# Substitutions in a nanobody against a NIPSNAP family protein

The target was a NIPSNAP family protein from *Leisingera*.

Target sequence: MLYDLRTYRCRPGTMRRQLDFYAEQGFDAQRRHLGEPLFYGSVETGDVNSYVHLWQYRDAADRQTRRAALYKDPDWLEYRTRGAAFGYQTEQHNTLLRPAAFWTPPHQD

Starting nanobody, numbered sequentially along the chain: QVQLQESGGGLVQAGDSLRLSCTTSGSVSSVIAYGWFRQAPGEEREFGASIIRSGKTFYADSVKGRFTISRDNAKNTVYLQMNSLKAEDTAVYYCAALSALNTDSDGLYGYWGQGTQVTVSS

Modelled complex:
């Protein structure tokens, strides 16, 4: 199993607008190709202008295949275009993670 | 590959106008959005304005009504018209592009110019 923890930072005062925009125009496309995220939420303490989401893949090849399909989706292209236009997000990064041997995912569908 | 080069920066007085240009080259047909950003000393880079392929424009609240982004497709040039300049507009201004071909950007710009300095004196 391979996990992708993604962190996005927004300009102050824009995170709610970004999440509403994503919920309306990006979530269905991303979910269609990547499946259900293990977590999707905003940072409560620390860098509070950030939100995070966690995705699960079988391995790196699975991640590459599903993300490539996502980026060919016209709905995702429209979401990315509008996102760049609105300019709410200022940074993104991701950390690829391996589960510890003792840990079992809480949800196995 | 998209290359971007800004020009038109300089020293101006508060209240003045200034027009920045961003010439674009390379795979420009793949670009779906252009943006202007700025970075003041000791601060993070800040979104200013954007224009998408349809010609629709978007602005940050801090510049709305004073700045106008436009594009001339025949010249492969994106402009930023800056009116009623204030001391707080002093920054390095960057032109940026989002290519449809970027596969790891969820709406963040992947190509950047080197920047042009705008200094507004009181």
């Amino acid at each position: 199993m391979l996990y992708d923890l993604r962190t996005y930072r927004c300009r102050p005062g824009t995170m709610r607008r970004q999440l509403d925009f994503y919920a309306e125009q990006g979530f269905d496309a991303q979910r269609r190709h990547l499946g259900e995220p293990l977590f999707y939420g905003s940072v409560e303490t620390g860098d509070v202008n950030s939100y995070v989401h966690l995705w699960q893949y079988r391995d790196a090849a699975d991640r590459q295949t599903r993300r490539a399909a996502l980026y060919k989706d016209p709905d995702w292209l429209e979401y990315r275009t509008r996102g760049a236009a609105f300019g709410y997000q200022t940074e993104q990064h991701n950390t690829l993670l391996r589960p510890a041997a003792f840990w079992t995912p809480p949800h196995q569908d | 590959q998209v290359q971007l080069q800004e020009s038109g920066g300089g020293l101006v007085q508060a209240g003045d106008s200034l027009r920045l240009s961003c010439t674009t080259s390379g795979s420009v047909s793949s670009v779906i959005a252009y943006g202007w950003f700025r970075q003041a000393p000791g601060e993070e880079r800040e979104f200013g304005a954007s224009i998408i392929r349809s010609g629709k424009t978007f602005y940050a609240d801090s510049v709305k009504g004073r700045f106008t982004i436009s594009r001339d497709n025949a010249k492969n040039t994106v402009y930023l018209q800056m009116n009623s300049l204030k001391a707080e507009d002093t920054a390095v201004y960057y032109c940026a592009a989002l290519s449809a071909l970027n596969t790891d950007s969820d709406g963040l710009y992947g190509y950047w110019g080197q920047g042009t300095q705008v200094t507004v004196s009181s």

All structures and outcomes here are computed predictions, and none has been checked by experiment.

## The CDRs along the target's helices

Round 1 combined I32V in CDR1 with I52R in CDR2, and the variant was predicted to bind far worse. In the parent, Ile32 lay against the target's Leu77 and Thr81, and Ile52 against Thr81 and Ala85. The variant could not be placed reliably. Trimming one hydrophobic side chain and charging the other may have weakened their shared hold on this helix.

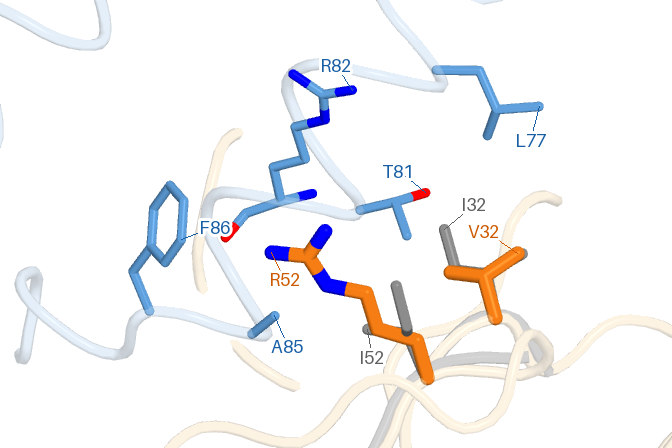
I32V and I52R laid onto the parent's pose near Leu77, Thr81 and Ala85, with old side chains gray, new ones orange and target residues blue. These views use one predicted model apiece and draw its polar contacts as dashes; only those that persist from model to model count as bonds in the text.

In round 2, T103V and G107L in CDR3 brought a predicted gain. Val103 kept threonine's contact with the target's Tyr71 and added a backbone hydrogen bond to Arg67. Gly107 had offered only a backbone hydrogen bond to the target's Ala84, which Leu107 traded for packing against Tyr79, Arg80, Gly83 and Gln89. Filling that space plausibly outweighed a few contacts lost elsewhere, though neither substitution was tried alone. This variant became the parent.

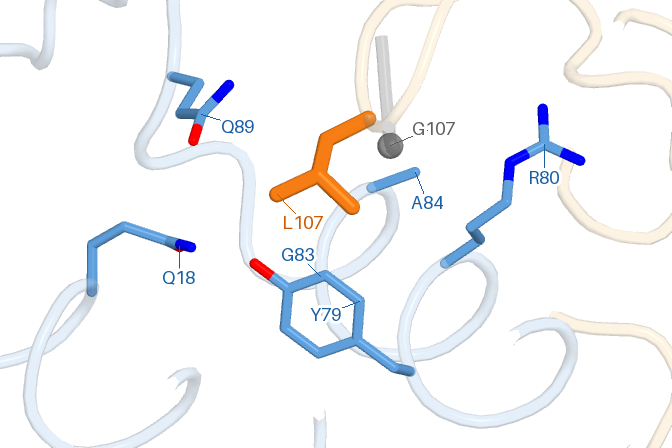
G107L beside the target's Tyr79, Arg80, Gly83 and Gln89.

Round 3 paired F58I in CDR2 with S99L in CDR3, for a large predicted loss. Phe58 had covered the target's Ala85 and Phe86, whereas isoleucine reached only Ala85. Leu99 kept serine's backbone hydrogen bond to the target's Arg80, but the binder's Asn102 lost its own. Removing the aromatic ring may have contributed, and the parent was kept.

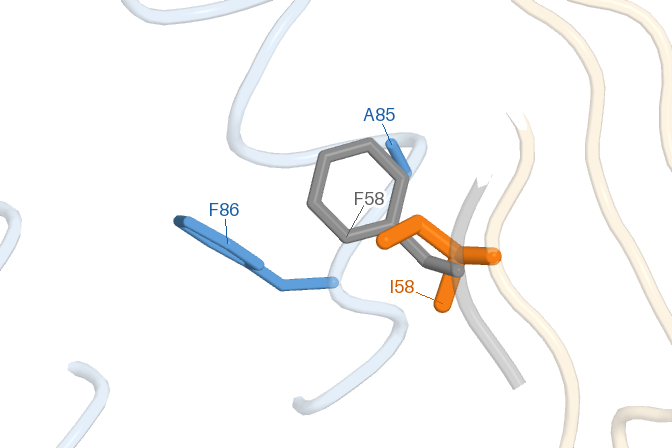
F58I with the target's Ala85 and Phe86.

## Within CDR3

S105T, in round 4, left predicted binding about the same. Threonine preserved serine's backbone hydrogen bond to the target's Arg80, as might be expected of an interaction that does not use the side chain. Val103 lost its bond to the target's Arg67, and Ser105 was retained.

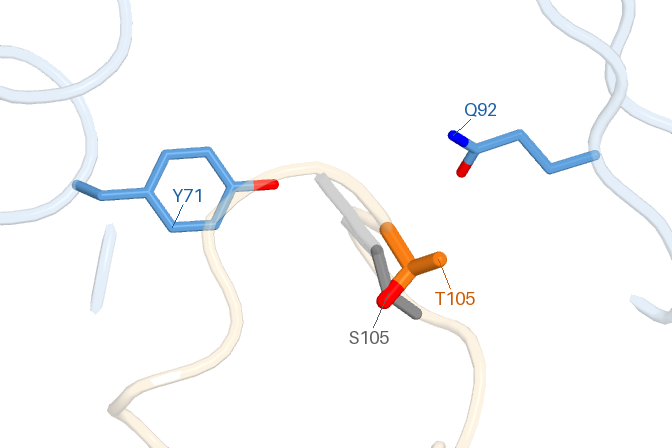
S105T near the target's Tyr71 and Gln92.

Round 5 tried L107R, which was predicted to impair binding severely. Leucine had nestled among the target's Tyr79, Arg80, Gly83 and Gln89, but with arginine no dependable binding position emerged. A long, positive side chain probably fitted poorly in a snug site bordered by the target's own Arg80.

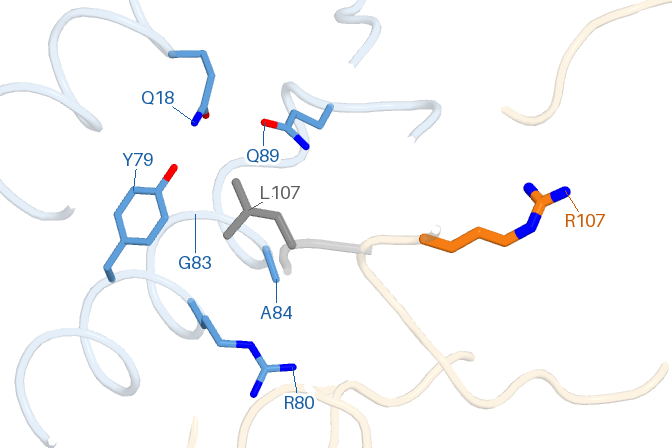
L107R laid onto the parent's pose among the target's Tyr79, Arg80, Gly83 and Gln89.

Round 6 introduced V103A and D106R, which were predicted to destabilize the complex greatly. Asp106 had formed a salt bridge with the target's Arg67, hydrogen bonds to Tyr8 and Tyr71, and a contact with Trp76. Arg106 merely grazed the target's Gln92, and the nanobody shifted. Ala103 still touched the target's Tyr71, so charge reversal at 106 seemed the likelier cause.

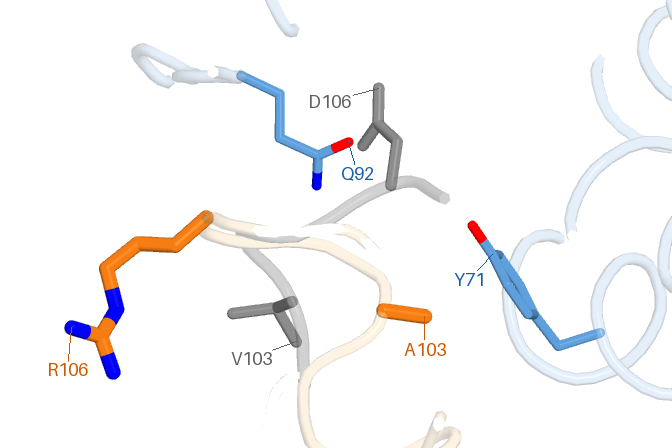
D106R and V103A near the target's Tyr71 and Gln92, with the parent laid onto the new pose.

With L108I and Y109R, round 7 was predicted to bind worse. Leu108 had lain along the target's Gln89, Thr90, Glu91 and Gln92, where a loop enters a strand, and Tyr109 had rested on Ala84 and hydrogen-bonded to its backbone. The nanobody moved, taking Ile108 over to the target's Arg80, Gly83 and Ala84 and leaving Arg109 with little contact. The original pair may have helped hold CDR3 in register, and it stayed.

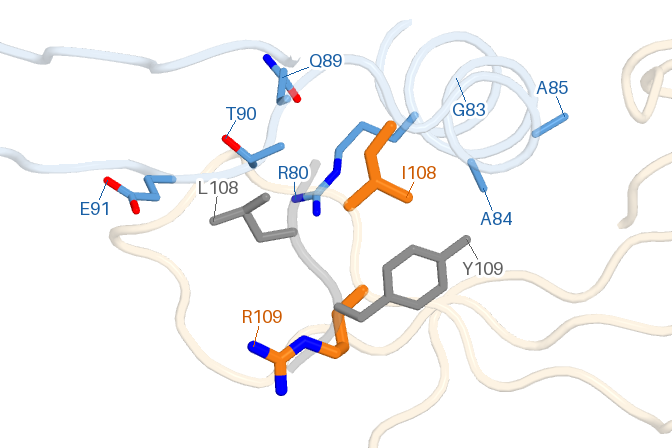
L108I and Y109R with the target's Arg80, Ala84, Gln89, Thr90 and Glu91.

## From the Arg80 helix to the neighboring strands

Round 8 put I32V and F58I together, and the result was a predicted loss. Val32 kept the target's Leu77 but no longer reached Thr81, while Ile58 left Ala85 and Phe86 for Thr81 and Arg82. The binder's Ser50 also lost its hydrogen bond to the target's Ala85. As in round 3, isoleucine missed the target's Phe86, suggesting that the ring suited this spot.

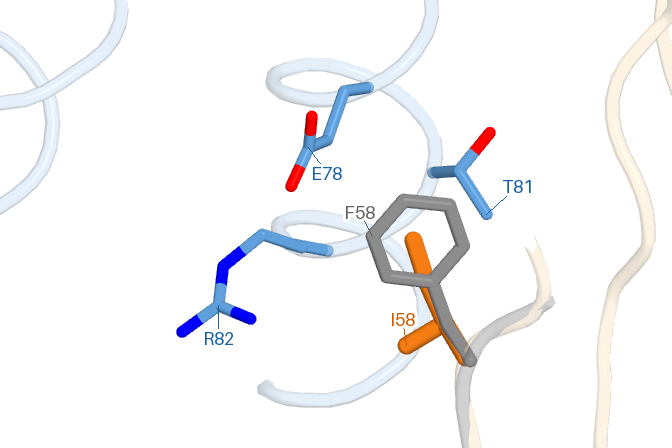
F58I near the target's Thr81 and Arg82, with the parent laid onto the new pose.

In round 9, the CDR3 substitutions L98R and L107V were predicted to impair binding sharply. Both leucines had pressed against the target's Arg80, with Leu98 also touching Ala84, and without them the docking was uncertain. Arginine at 98 could have repelled the target's Arg80, and valine may have underfilled the site at 107, but the effects could not be separated.

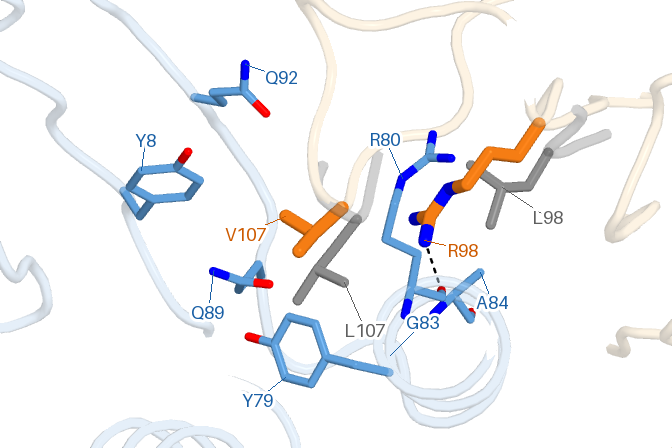
L98R and L107V around the target's Tyr79, Arg80, Ala84 and Gln89.

S50A in CDR2 and D106G in CDR3 gave a large predicted loss in round 10. Ser50 had hydrogen-bonded to the backbone of the target's Ala85, and alanine has no hydroxyl to do so. Glycine gave up Asp106's polar network and only brushed the target's Gln92 as the nanobody shifted. Since glycine is uncharged, simply losing the carboxylate may have been costly.

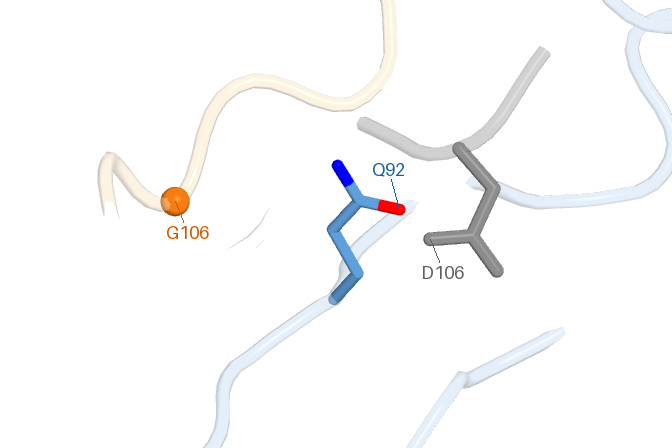
D106G near the target's Gln92, with the parent laid onto the new pose.

Round 11 made D106Y and L108R, and this variant was predicted to bind much worse. In an altered pose, Tyr106 leaned on the target's Arg80 without reproducing aspartate's bonds to Arg67, Tyr8 and Tyr71. Arg108 exchanged leucine's broad packing for a hydrogen bond to the backbone of the target's Thr90. These new contacts apparently could not replace the old ones.

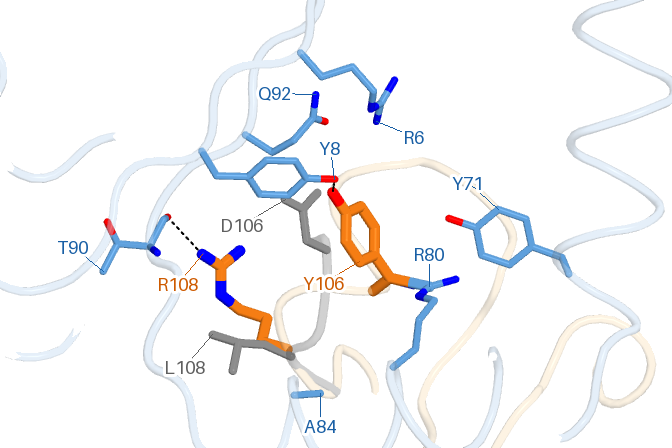
D106Y and L108R near the target's Tyr8, Tyr71, Arg80 and Thr90, with the parent laid onto the new pose.

For round 12, D104N and D106L were predicted to destabilize the complex severely. Asp104 had made backbone hydrogen bonds to the target's Arg6 and Gln92, close to Asp106's salt bridge with Arg67. No trustworthy pose was found for the variant. Removing both negative charges probably left CDR3 mismatched with this arginine-rich region.

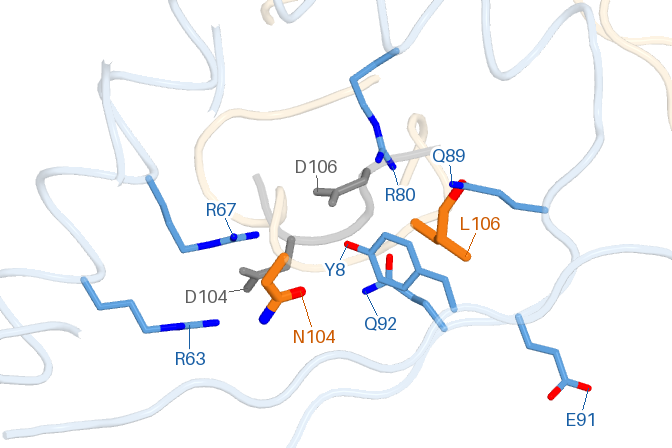
D104N and D106L near the target's Tyr8, Arg63, Arg67 and Gln92.

Round 13 combined I32R with S50M, for a steep predicted loss. Ile32 had met the target's Leu77 and Thr81, and little Ser50 had sat directly against Ala85. The modelled placement became unreliable, so there were no new contacts to interpret. Charge at a hydrophobic contact, crowding at position 50, or both could have been responsible. The round 2 design remained the parent.

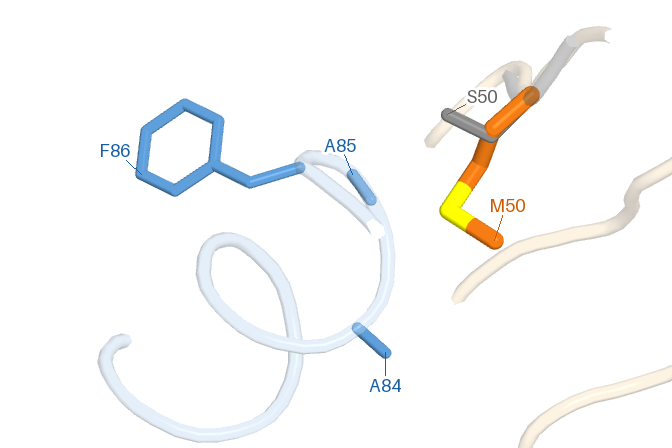
S50M laid onto the parent's pose beside the target's Ala84, Ala85 and Phe86.

## Across the helical face

In round 14, N102D and V103Y in CDR3 were predicted to improve binding. Asp102 kept asparagine's backbone hydrogen bond to the target's Arg80 and placed a negative charge nearby. Tyr103 retained valine's contacts with the target's Arg67 and Tyr71, reached Ala68 too, and added a backbone hydrogen bond to Tyr71. Better charge matching or the broader aromatic surface could explain the gain, and both substitutions were carried forward.

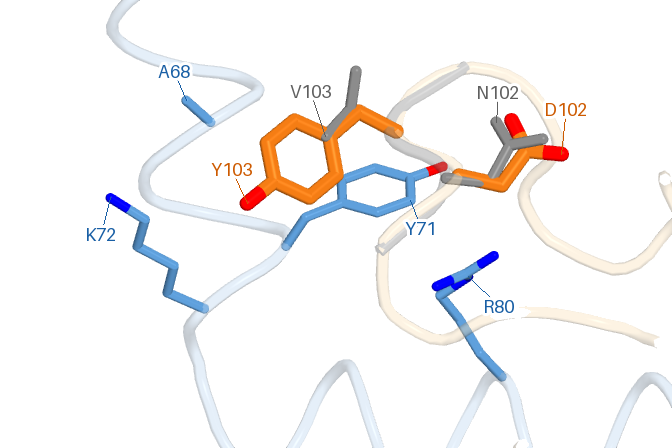
N102D and V103Y with the target's Ala68, Tyr71 and Arg80.

Round 15 changed CDR2 with K56E, and the variant was predicted to bind better. Lys56 had sat close to the target's Arg82, positive against positive, whereas Glu56 formed a salt bridge with it. Turning repulsion into attraction was the likely reason, even though Tyr103 lost its new hydrogen bond and Asp104 lost a salt bridge to the target's Arg63. This became the parent.

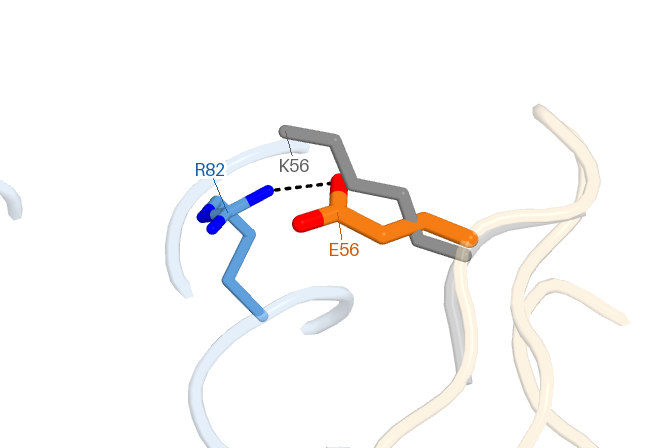
K56E beside the target's Arg82.

A33M in CDR1, tried in round 16, produced a large predicted loss. Ala33 had only skimmed the target's Thr81 and Ala84, while methionine made fuller contact with both and with Ala85. However, the binder's Ile32 lost the target's Arg80 and Thr81, and its Phe47 lost Gly87. The extra bulk seemed to displace neighboring contacts, and alanine was kept.

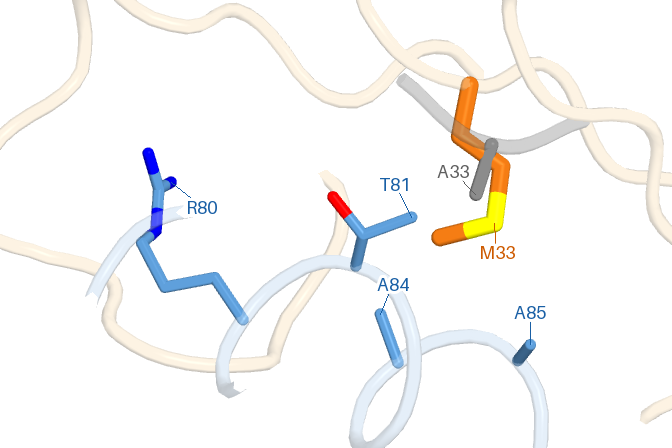
A33M with the target's Arg80, Thr81, Ala84 and Ala85.

## The whole interface

The best design was that of round 15, carrying K56E, N102D, T103Y and G107L relative to the start. It was predicted to bind far better than the starting nanobody, with a confidently modelled interface.

Final sequence: QVQLQESGGGLVQAGDSLRLSCTTSGSVSSVIAYGWFRQAPGEEREFGASIIRSGETFYADSVKGRFTISRDNAKNTVYLQMNSLKAEDTAVYYCAALSALDYDSDLLYGYWGQGTQVTVSS

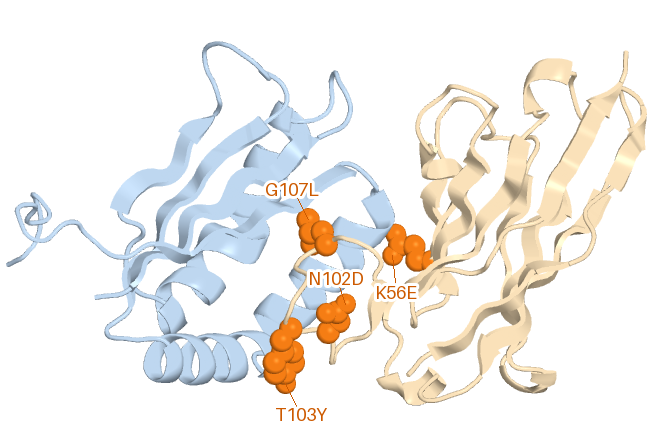
The final complex, with the target pale blue, the binder pale orange and side chains that differ from the start as orange spheres.

The predictions favor a binder whose CDR3 carries most of the interface. Asp106 engages the target's Arg6, Arg67, Tyr8 and Tyr71, and every variant replacing it was predicted to bind far worse, although each had another substitution too. Leucine suits position 107, beside the target's Tyr79 and Arg80, and position 108, along the strand. Tyrosine fits at 103 and 109, while the binder's backbone at 99, 100, 102 and 105 holds the target's Arg80.

Along the target's helix from Leu77 to Phe86, the models favor hydrophobic Ile32, Ile52 and Leu98, aromatic Phe47 and Phe58, and small Ala33 and Ser50. Acidic side chains suit the target's arginines, most clearly Glu56 opposite Arg82, with framework Glu44 also pairing with Arg9. The predictions argue against arginine at the binder's packing positions, especially 107, against losing the carboxylate at 106, and against bulk at 33, even when it adds contacts.